Engineer: The target is the regulatory protein MerR from Ktedonobacter, possibly just one domain: MSMQEDEDFLTSEEARKRLNVSSRTLERYVRDGLLKKYRRRVGREVYYKQSEVEDLLRIHPVEDIEDR

The starting antibody Fv, numbered sequentially along each chain, is: VH: QVQLQESGPGLVKPSETLSLTCTVSGGSISALLVRWGWIRQPPGKGLEWIGSINALRRTRYNPSLKSRVTISVDTSKNQFSLKMNSMTAADTAVYYCARLVYLTYEDDPGDEVLVAAYWGQGTLVTVSS VL: QSALTQPPSVSGAPGQRVAISCTGSSANIGAGEDVHWYQQLPRTAPKLLIYGNSNRASGVPDRFSGSQSGTSASLVITGLQPEDEADYFCQSWDDSLNAWVFGTGTKVTVL

Backbone model:
Amino acid sequence: MSMQEDEDFLTSEEARKRLNVSSRTLERYVRDGLLKKYRRRVGREVYYKQSEVEDLLRIHPVEDIEDR
Amino acid sequence: QVQLQESGPGLVKPSETLSLTCTVSGGSISALLVRWGWIRQPPGKGLEWIGSINALRRTRYNPSLKSRVTISVDTSKNQFSLKMNSMTAADTAVYYCARLVYLTYEDDPGDEVLVAAYWGQGTLVTVSS
Amino acid sequence: QSALTQPPSVSGAPGQRVAISCTGSSANIGAGEDVHWYQQLPRTAPKLLIYGNSNRASGVPDRFSGSQSGTSASLVITGLQPEDEADYFCQSWDDSLNAWVFGTGTKVTVL
């Protein structure tokens, strides 16, 4: 039995589909500090933590800008 | 009806640390897809983004200021704060806190962009001996 | 010095059209970064007008419109009204500064 902690990770395509956002919105989420990009020790492929993605999907009050 | 109010000293001596607090009312600071930001405006000049934080304490800082800025959140008080070290006269400005939200594009709901949708009234901070 | 440059001022009579340019570079608008516009009435905080180049924020009249081409953006106010007298700032993301950048600001005067 492994004593190492395992984490579920998503590819960029999986994260985009899960969040239902465009590629550039996913990049904006990283740029804006909502998500982090992860890589294996060797390789250039980018992953996202599933727990971080799921946190963004929790039901929240609807945002609307009112100019009053 | 989210409202934001800055509080803190209006006068800071050179080389000292600025400490400002933004109190949020009419909404929860714990919303995860929202970021809480600080933006400043030197008198008679343009705007400069300082940085932002979310409810999970993930920060983003303007790289030009990062070495002397700390933004923090206190969920129990529904507040977030700015500390800026080593103040100089060039740091004299009106400091705004802001609620940063994602807005969708009308033609493509999968496209979103973070914007400063709600602003505090601003507080003037003067750096002078 | 500023990543986004705007004319210092423009003016027009009531009912006229004014346009405000926002000139950037290949590091921001020219890299495909969208432009947002803020209105700042005297002695008040900025208010979002336009986001994503051309989308009006909720409650913003349709006499305000935005566009982007190449490394520049433009805010147009048609049917100019006295309450439009304010400072206007463009804003984008800059890839080389790794930061939000704001334009130098334009004062609109209603004659």

Analyst: All structures and binding outcomes here are computational estimates, and none has been measured.

Engineer: What does heavy-chain serine 52 to threonine do?

Analyst: Predicted binding is reduced, so the starting design stays. Either side chain only grazes target Asp32, but heavy-chain Leu33 loses its packing against target Tyr29. The added methyl may disturb the neighboring loop.

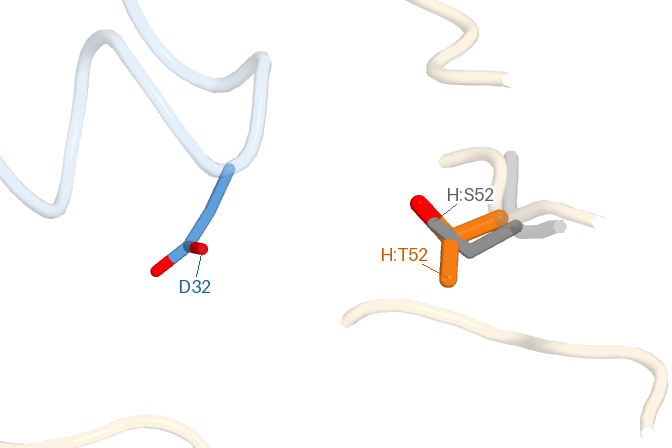
Heavy-chain serine 52 to threonine near target Asp32, with the old side chain gray, the new one orange and target residues blue. Only one of the repeated predictions is pictured each time, with dashes for its possible hydrogen bonds; only those that persist from model to model count as bonds in the text.

Engineer: How about heavy-chain leucine 33 to threonine with light-chain glutamate 33 to aspartate?

Analyst: Predicted affinity is higher, and this becomes the best design so far. Heavy-chain residue 33 moves from target Tyr29 to Leu56, while heavy-chain Glu112 gains packing on that tyrosine. The shorter light-chain acid keeps its salt bridge to target Arg31. Either mutation could be responsible.

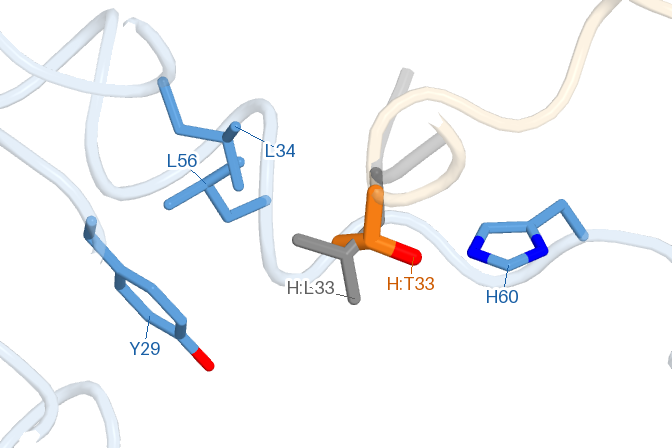
Heavy-chain leucine 33 to threonine, with target Tyr29, Leu34, Leu56 and His60.

Engineer: And heavy-chain alanine 117 to proline?

Analyst: Predicted binding is essentially unchanged, and alanine stays. Proline gives up alanine's contact with target Ile65, which suggests that contact contributes little.

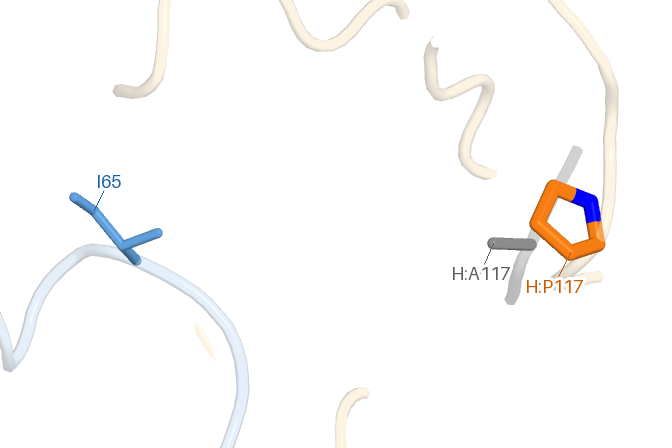
Heavy-chain alanine 117 to proline, with target Ile65.

Engineer: What about heavy-chain tyrosine 102 to glycine and tyrosine 105 to phenylalanine?

Analyst: The calculation strongly disfavors this mutant and finds no reliable binding arrangement. In CDR-H3, Tyr102 lay against target Tyr29, Asp32 and Leu34 and hydrogen-bonded to the aspartate, while Tyr105 hydrogen-bonded to target Arg28. Removing one ring and both hydroxyls probably strips away too much.

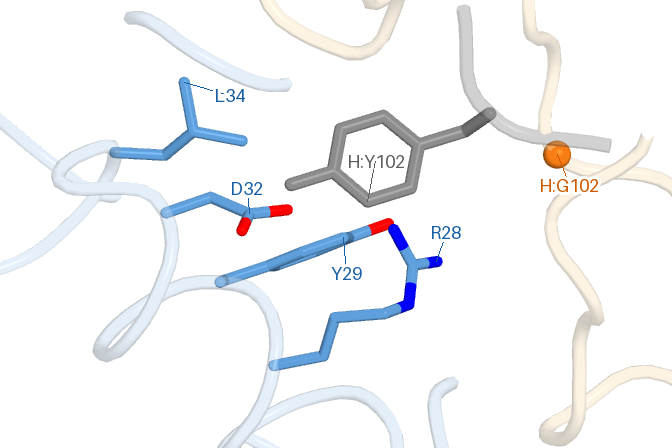
Heavy-chain tyrosine 102 to glycine, with target Arg28, Tyr29, Asp32 and Leu34.

Engineer: Suppose heavy-chain glycine 27 to glutamate accompanies tyrosine 102 to phenylalanine?

Analyst: Predicted affinity is much lower. Phenylalanine keeps the ring's packing but cannot hydrogen-bond to target Asp32, so the hydroxyl may matter. Position 27 makes no lasting contact either way, though replacing glycine could strain CDR-H1.

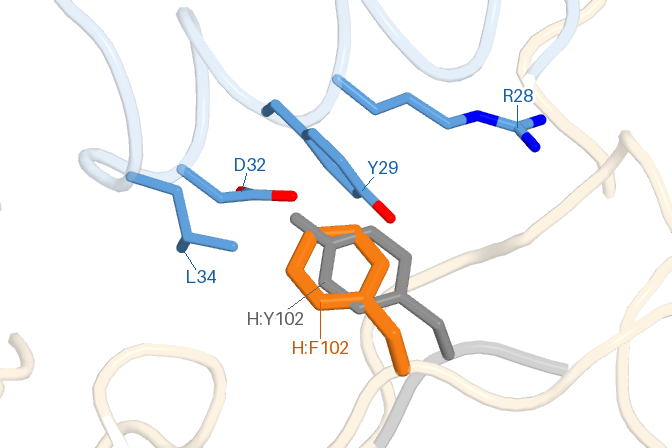
Heavy-chain tyrosine 102 to phenylalanine, with target Arg28, Tyr29, Asp32 and Leu34.

Engineer: What happens with heavy-chain leucine 32 to isoleucine?

Analyst: The calculation favors it, making this the best design so far. Both isomers rest against target Asp55, and heavy-chain Arg99 gains a salt bridge to target Asp64. Isoleucine's branching near the backbone may settle CDR-H1 differently, but the local contacts don't explain the gain.

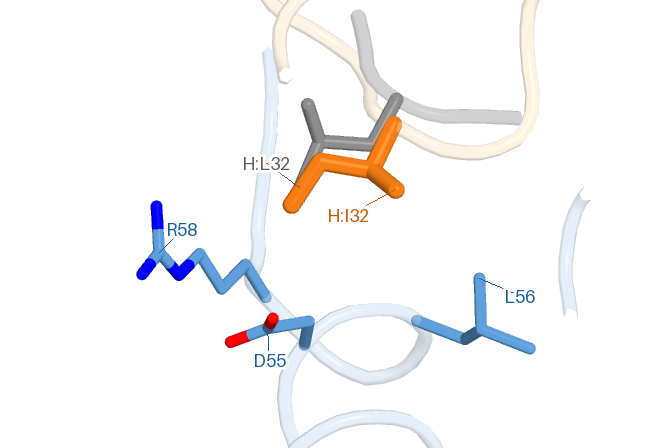
Heavy-chain leucine 32 to isoleucine, with target Asp55, Leu56 and Arg58.

Engineer: How do heavy-chain aspartate 111 to tyrosine and tyrosine 118 to valine fare?

Analyst: Predicted binding is greatly reduced, with no dependable model of the complex. Asp111 formed a salt bridge with target Arg24 and a hydrogen bond with Ser22, and a neutral ring cannot supply that charge. Valine also lacks the hydroxyl available to Tyr118, which bonded to the target backbone at Glu63 and Ile65.

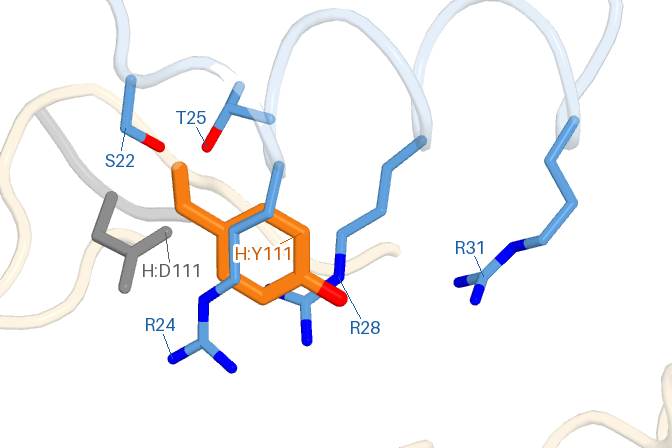
Heavy-chain aspartate 111 to tyrosine, overlaid on the earlier design's pose, with target Ser22, Arg24, Thr25, Arg28 and Arg31.

Engineer: And heavy-chain leucine 114 to arginine with tyrosine 118 to alanine?

Analyst: This pair is heavily disfavored by the calculation. Arginine adds a salt bridge to target Asp32, where leucine simply packed. However, alanine loses the tyrosine's hold on target Glu63 through Ile65, and several CDR-H1 contacts disappear. A new charge pair does not guarantee a better interface.

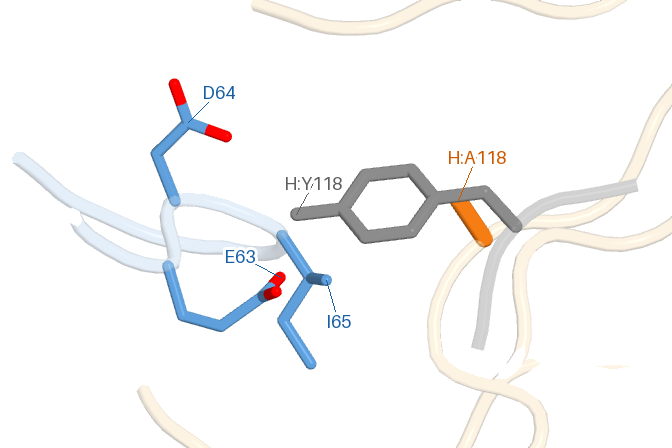
Heavy-chain tyrosine 118 to alanine, with target Glu63, Asp64 and Ile65.

Engineer: What comes of heavy-chain arginine 58 to serine and glycine 110 to leucine?

Analyst: Predicted binding is improved, so both carry forward in the best design so far. Leu110 keeps glycine's backbone hydrogen bonds to target Ser22 and Thr25 while adding packing along Asn20, Val21 and Ser22. In CDR-H2, Ser58 bonds to the target backbone at Gly33 instead of Leu34. Heavy-chain Ser28 and Ser30 now bond to target Asp64, although heavy-chain Arg99 loses its salt bridges. The extra packing plausibly helps, but neither mutation is isolated.

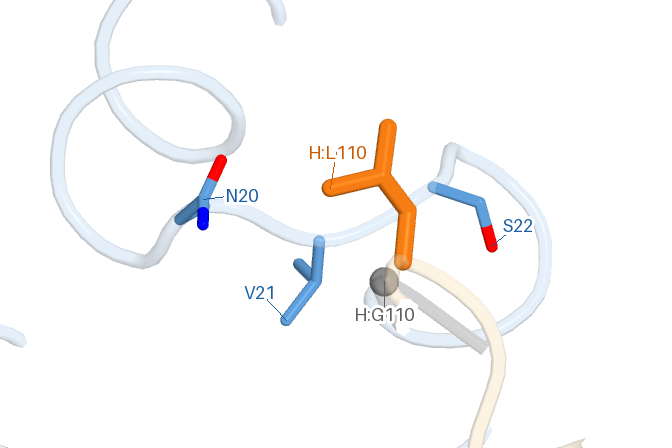
Heavy-chain glycine 110 to leucine, with target Asn20, Val21 and Ser22.

Engineer: What about heavy-chain alanine 31 to valine and glutamate 112 to phenylalanine?

Analyst: Predicted affinity falls sharply, and the antibody's placement becomes uncertain. Glu112 accepted a hydrogen bond from target Tyr29, which phenylalanine cannot replace. Ala31 fitted against target His60 and Ile65, where valine might be crowded.

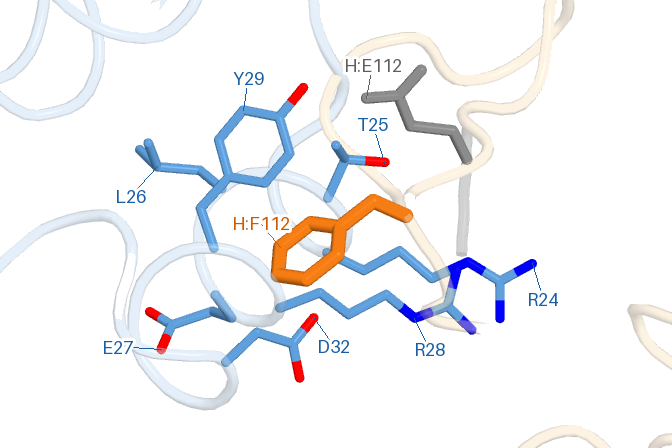
Heavy-chain glutamate 112 to phenylalanine, overlaid on the earlier design's pose, with target Arg24 through Tyr29 and Asp32.

Engineer: Take heavy-chain arginine 99 to lysine with light-chain tryptophan 93 to glutamate.

Analyst: That mutant is disfavored by the calculation. Lysine trades arginine's bonds to the target backbone at Asp64 and Glu66 for a salt bridge with Asp67. Tryptophan packed against target Arg31; glutamate also pairs with its charge but sits near target Asp32, where repulsion may offset the benefit.

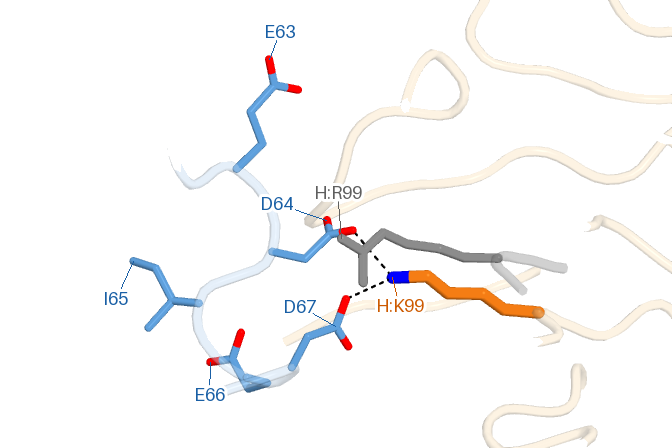
Heavy-chain arginine 99 to lysine, with target Glu63 through Asp67.

Engineer: And heavy-chain serine 28 to asparagine plus tyrosine 102 to alanine?

Analyst: Predicted binding is severely reduced, and no convincing complex emerges. Ser28 hydrogen-bonded to target Asp64, and alanine removes the ring and hydroxyl that met target Asp32. Every mutant replacing Tyr102 has fared badly in the predictions, which implicates it, though each carries another mutation.

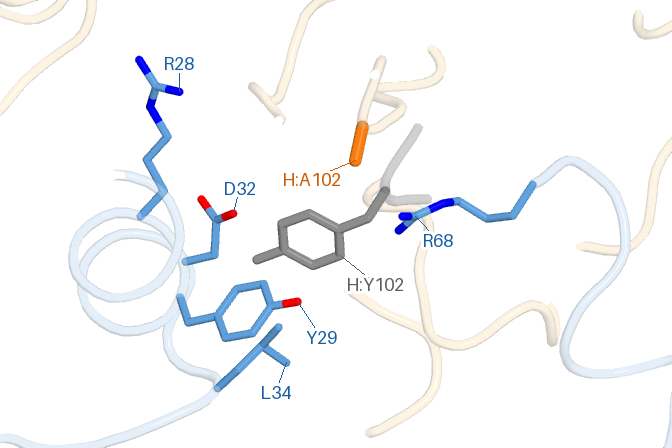
Heavy-chain tyrosine 102 to alanine, with target Arg28, Tyr29, Asp32, Leu34 and Arg68.

Engineer: How about heavy-chain isoleucine 32 to leucine and arginine 60 to tyrosine?

Analyst: Predicted affinity is lower. Arg60 bonded to the target backbone at Val30 and Arg31, near a helix end where exposed carbonyls suit arginine. Tyrosine makes no stable contact. Leucine swaps target Leu56 for His60 and undoes an earlier favored mutation, so both may contribute.

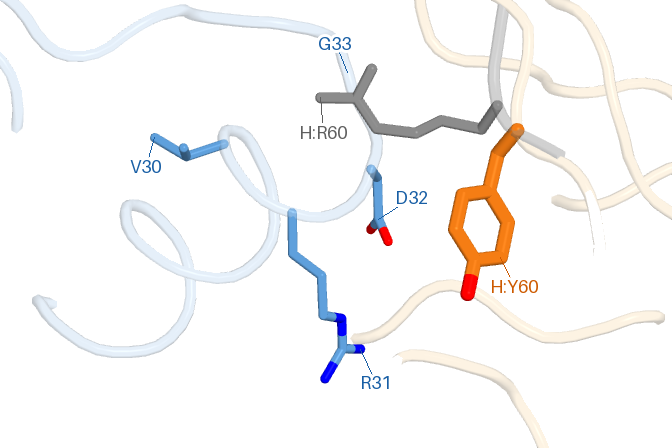
Heavy-chain arginine 60 to tyrosine, with target Val30 through Gly33.

Engineer: What does heavy-chain tyrosine 105 to valine do?

Analyst: It leaves predicted affinity far lower. Tyrosine lay against target Arg24 and hydrogen-bonded to Arg28, while valine reaches neither. Some CDR-H1 contacts go too. These arginines appear to suit a long aromatic partner with a polar tip.

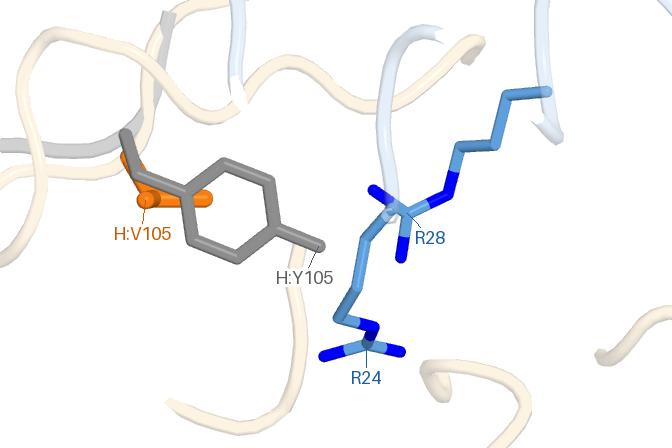
Heavy-chain tyrosine 105 to valine, with target Arg24 and Arg28.

Engineer: And heavy-chain leucine 114 to valine?

Analyst: Predicted binding drops steeply. Leucine packed against target Asp32, which the shorter valine only brushes, and the side-chain bonds from heavy-chain Ser28 and Ser30 to target Asp64 vanish. Leucine's reach and shape may help seat the whole antibody.

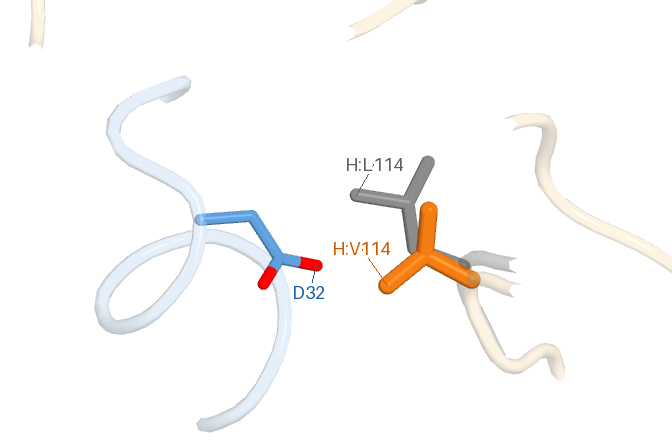
Heavy-chain leucine 114 to valine, with target Asp32.

Engineer: What about heavy-chain glutamate 112 to proline with light-chain aspartate 33 to glutamate?

Analyst: The calculation strongly disfavors them and gives no trustworthy complex. Glu112 bonded to target Thr25 and Arg28 through its backbone and to Tyr29 through its side chain. Proline lacks both the carboxylate and a backbone NH. Light-chain Asp33 paired with target Arg28 and Arg31, but the starting design accommodated glutamate there, making proline the likelier cause.

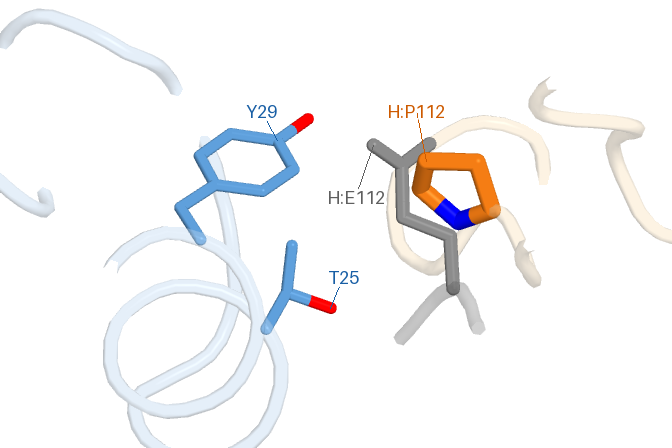
Heavy-chain glutamate 112 to proline, with target Thr25 and Tyr29.

Engineer: How do heavy-chain arginine 60 to histidine and arginine 99 to tyrosine compare?

Analyst: Predicted binding is reduced. Histidine keeps the backbone bond to target Arg31 but loses the one to Val30. Tyrosine packs against target Ile65 instead of bonding to the backbone of Asp64 and Glu66. Arginine's length and multiple donors probably fit these sites better.

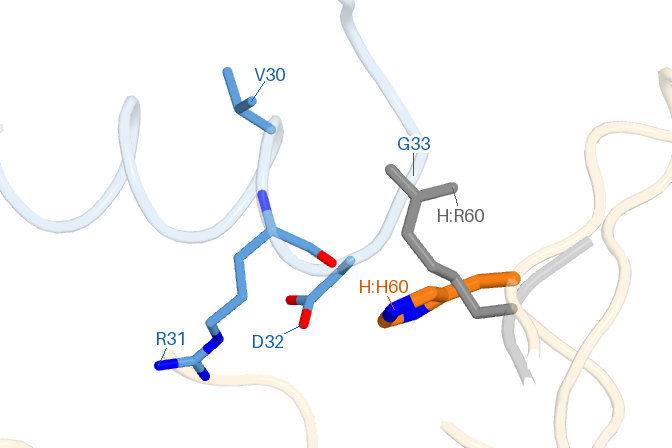
Heavy-chain arginine 60 to histidine, with target Val30 through Gly33.

Engineer: And heavy-chain serine 30 to proline with leucine 110 to proline?

Analyst: Predicted affinity is much lower. Pro30 loses serine's bond to target Asp64. Pro110 still touches target Asn20 and keeps a backbone bond to Ser22, but gives up the Thr25 bond and much of leucine's packing. Either loss could matter.

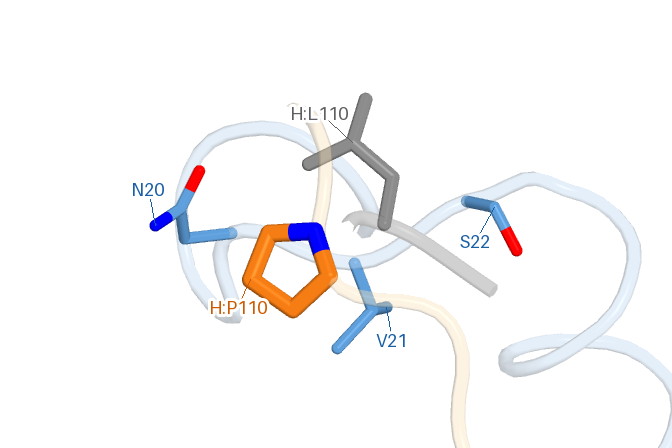
Heavy-chain leucine 110 to proline, with target Asn20, Val21 and Ser22.

Engineer: Which design comes out best overall?

Analyst: The one with heavy-chain Ile32, Thr33, Ser58 and Leu110 and light-chain Asp33. Its modelled interface is confident, and its predicted affinity is far higher than the starting design's: VH: QVQLQESGPGLVKPSETLSLTCTVSGGSISAITVRWGWIRQPPGKGLEWIGSINALRSTRYNPSLKSRVTISVDTSKNQFSLKMNSMTAADTAVYYCARLVYLTYEDDPLDEVLVAAYWGQGTLVTVSS VL: QSALTQPPSVSGAPGQRVAISCTGSSANIGAGDDVHWYQQLPRTAPKLLIYGNSNRASGVPDRFSGSQSGTSASLVITGLQPEDEADYFCQSWDDSLNAWVFGTGTKVTVL

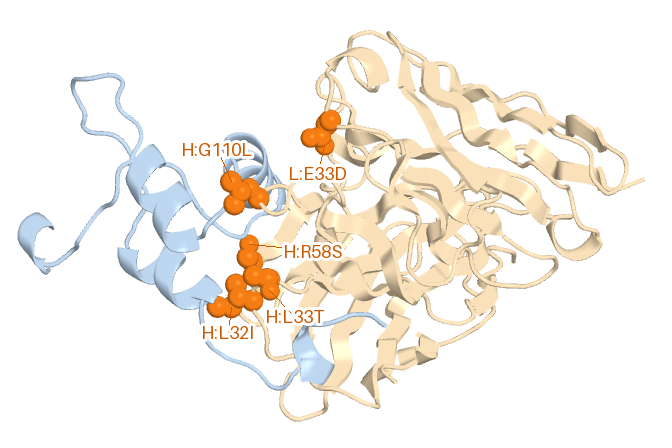
The whole final complex, with the target pale blue, the antibody pale orange and side chains differing from the start as orange spheres.

Engineer: So what does this target want from a binder?

Analyst: The predictions favor acids and aromatics around target Arg24, Arg28 and Arg31: heavy-chain Asp111 and Tyr105, and light-chain Asp33, Asp34 and Trp93. Around target Tyr29 and Asp32, they favor heavy-chain Tyr102 and Glu112 for hydrogen bonding and Leu114 for packing. Heavy-chain Leu110 covers the target's Asn20 loop, while the branched Ile32 and Thr33 meet target Leu56. Heavy-chain Arg60 and Arg99 donate bonds to the target backbone, and Ser28 and Ser30 engage target Asp64.

The clearest things to avoid, shown by single mutations, are shortening heavy-chain Tyr105 or Leu114 to valine and enlarging Ser52 to threonine. Paired mutations also argue against replacing heavy-chain Tyr102, putting proline at 110 or 112, or trading established packing and hydrogen bonds for new salt bridges.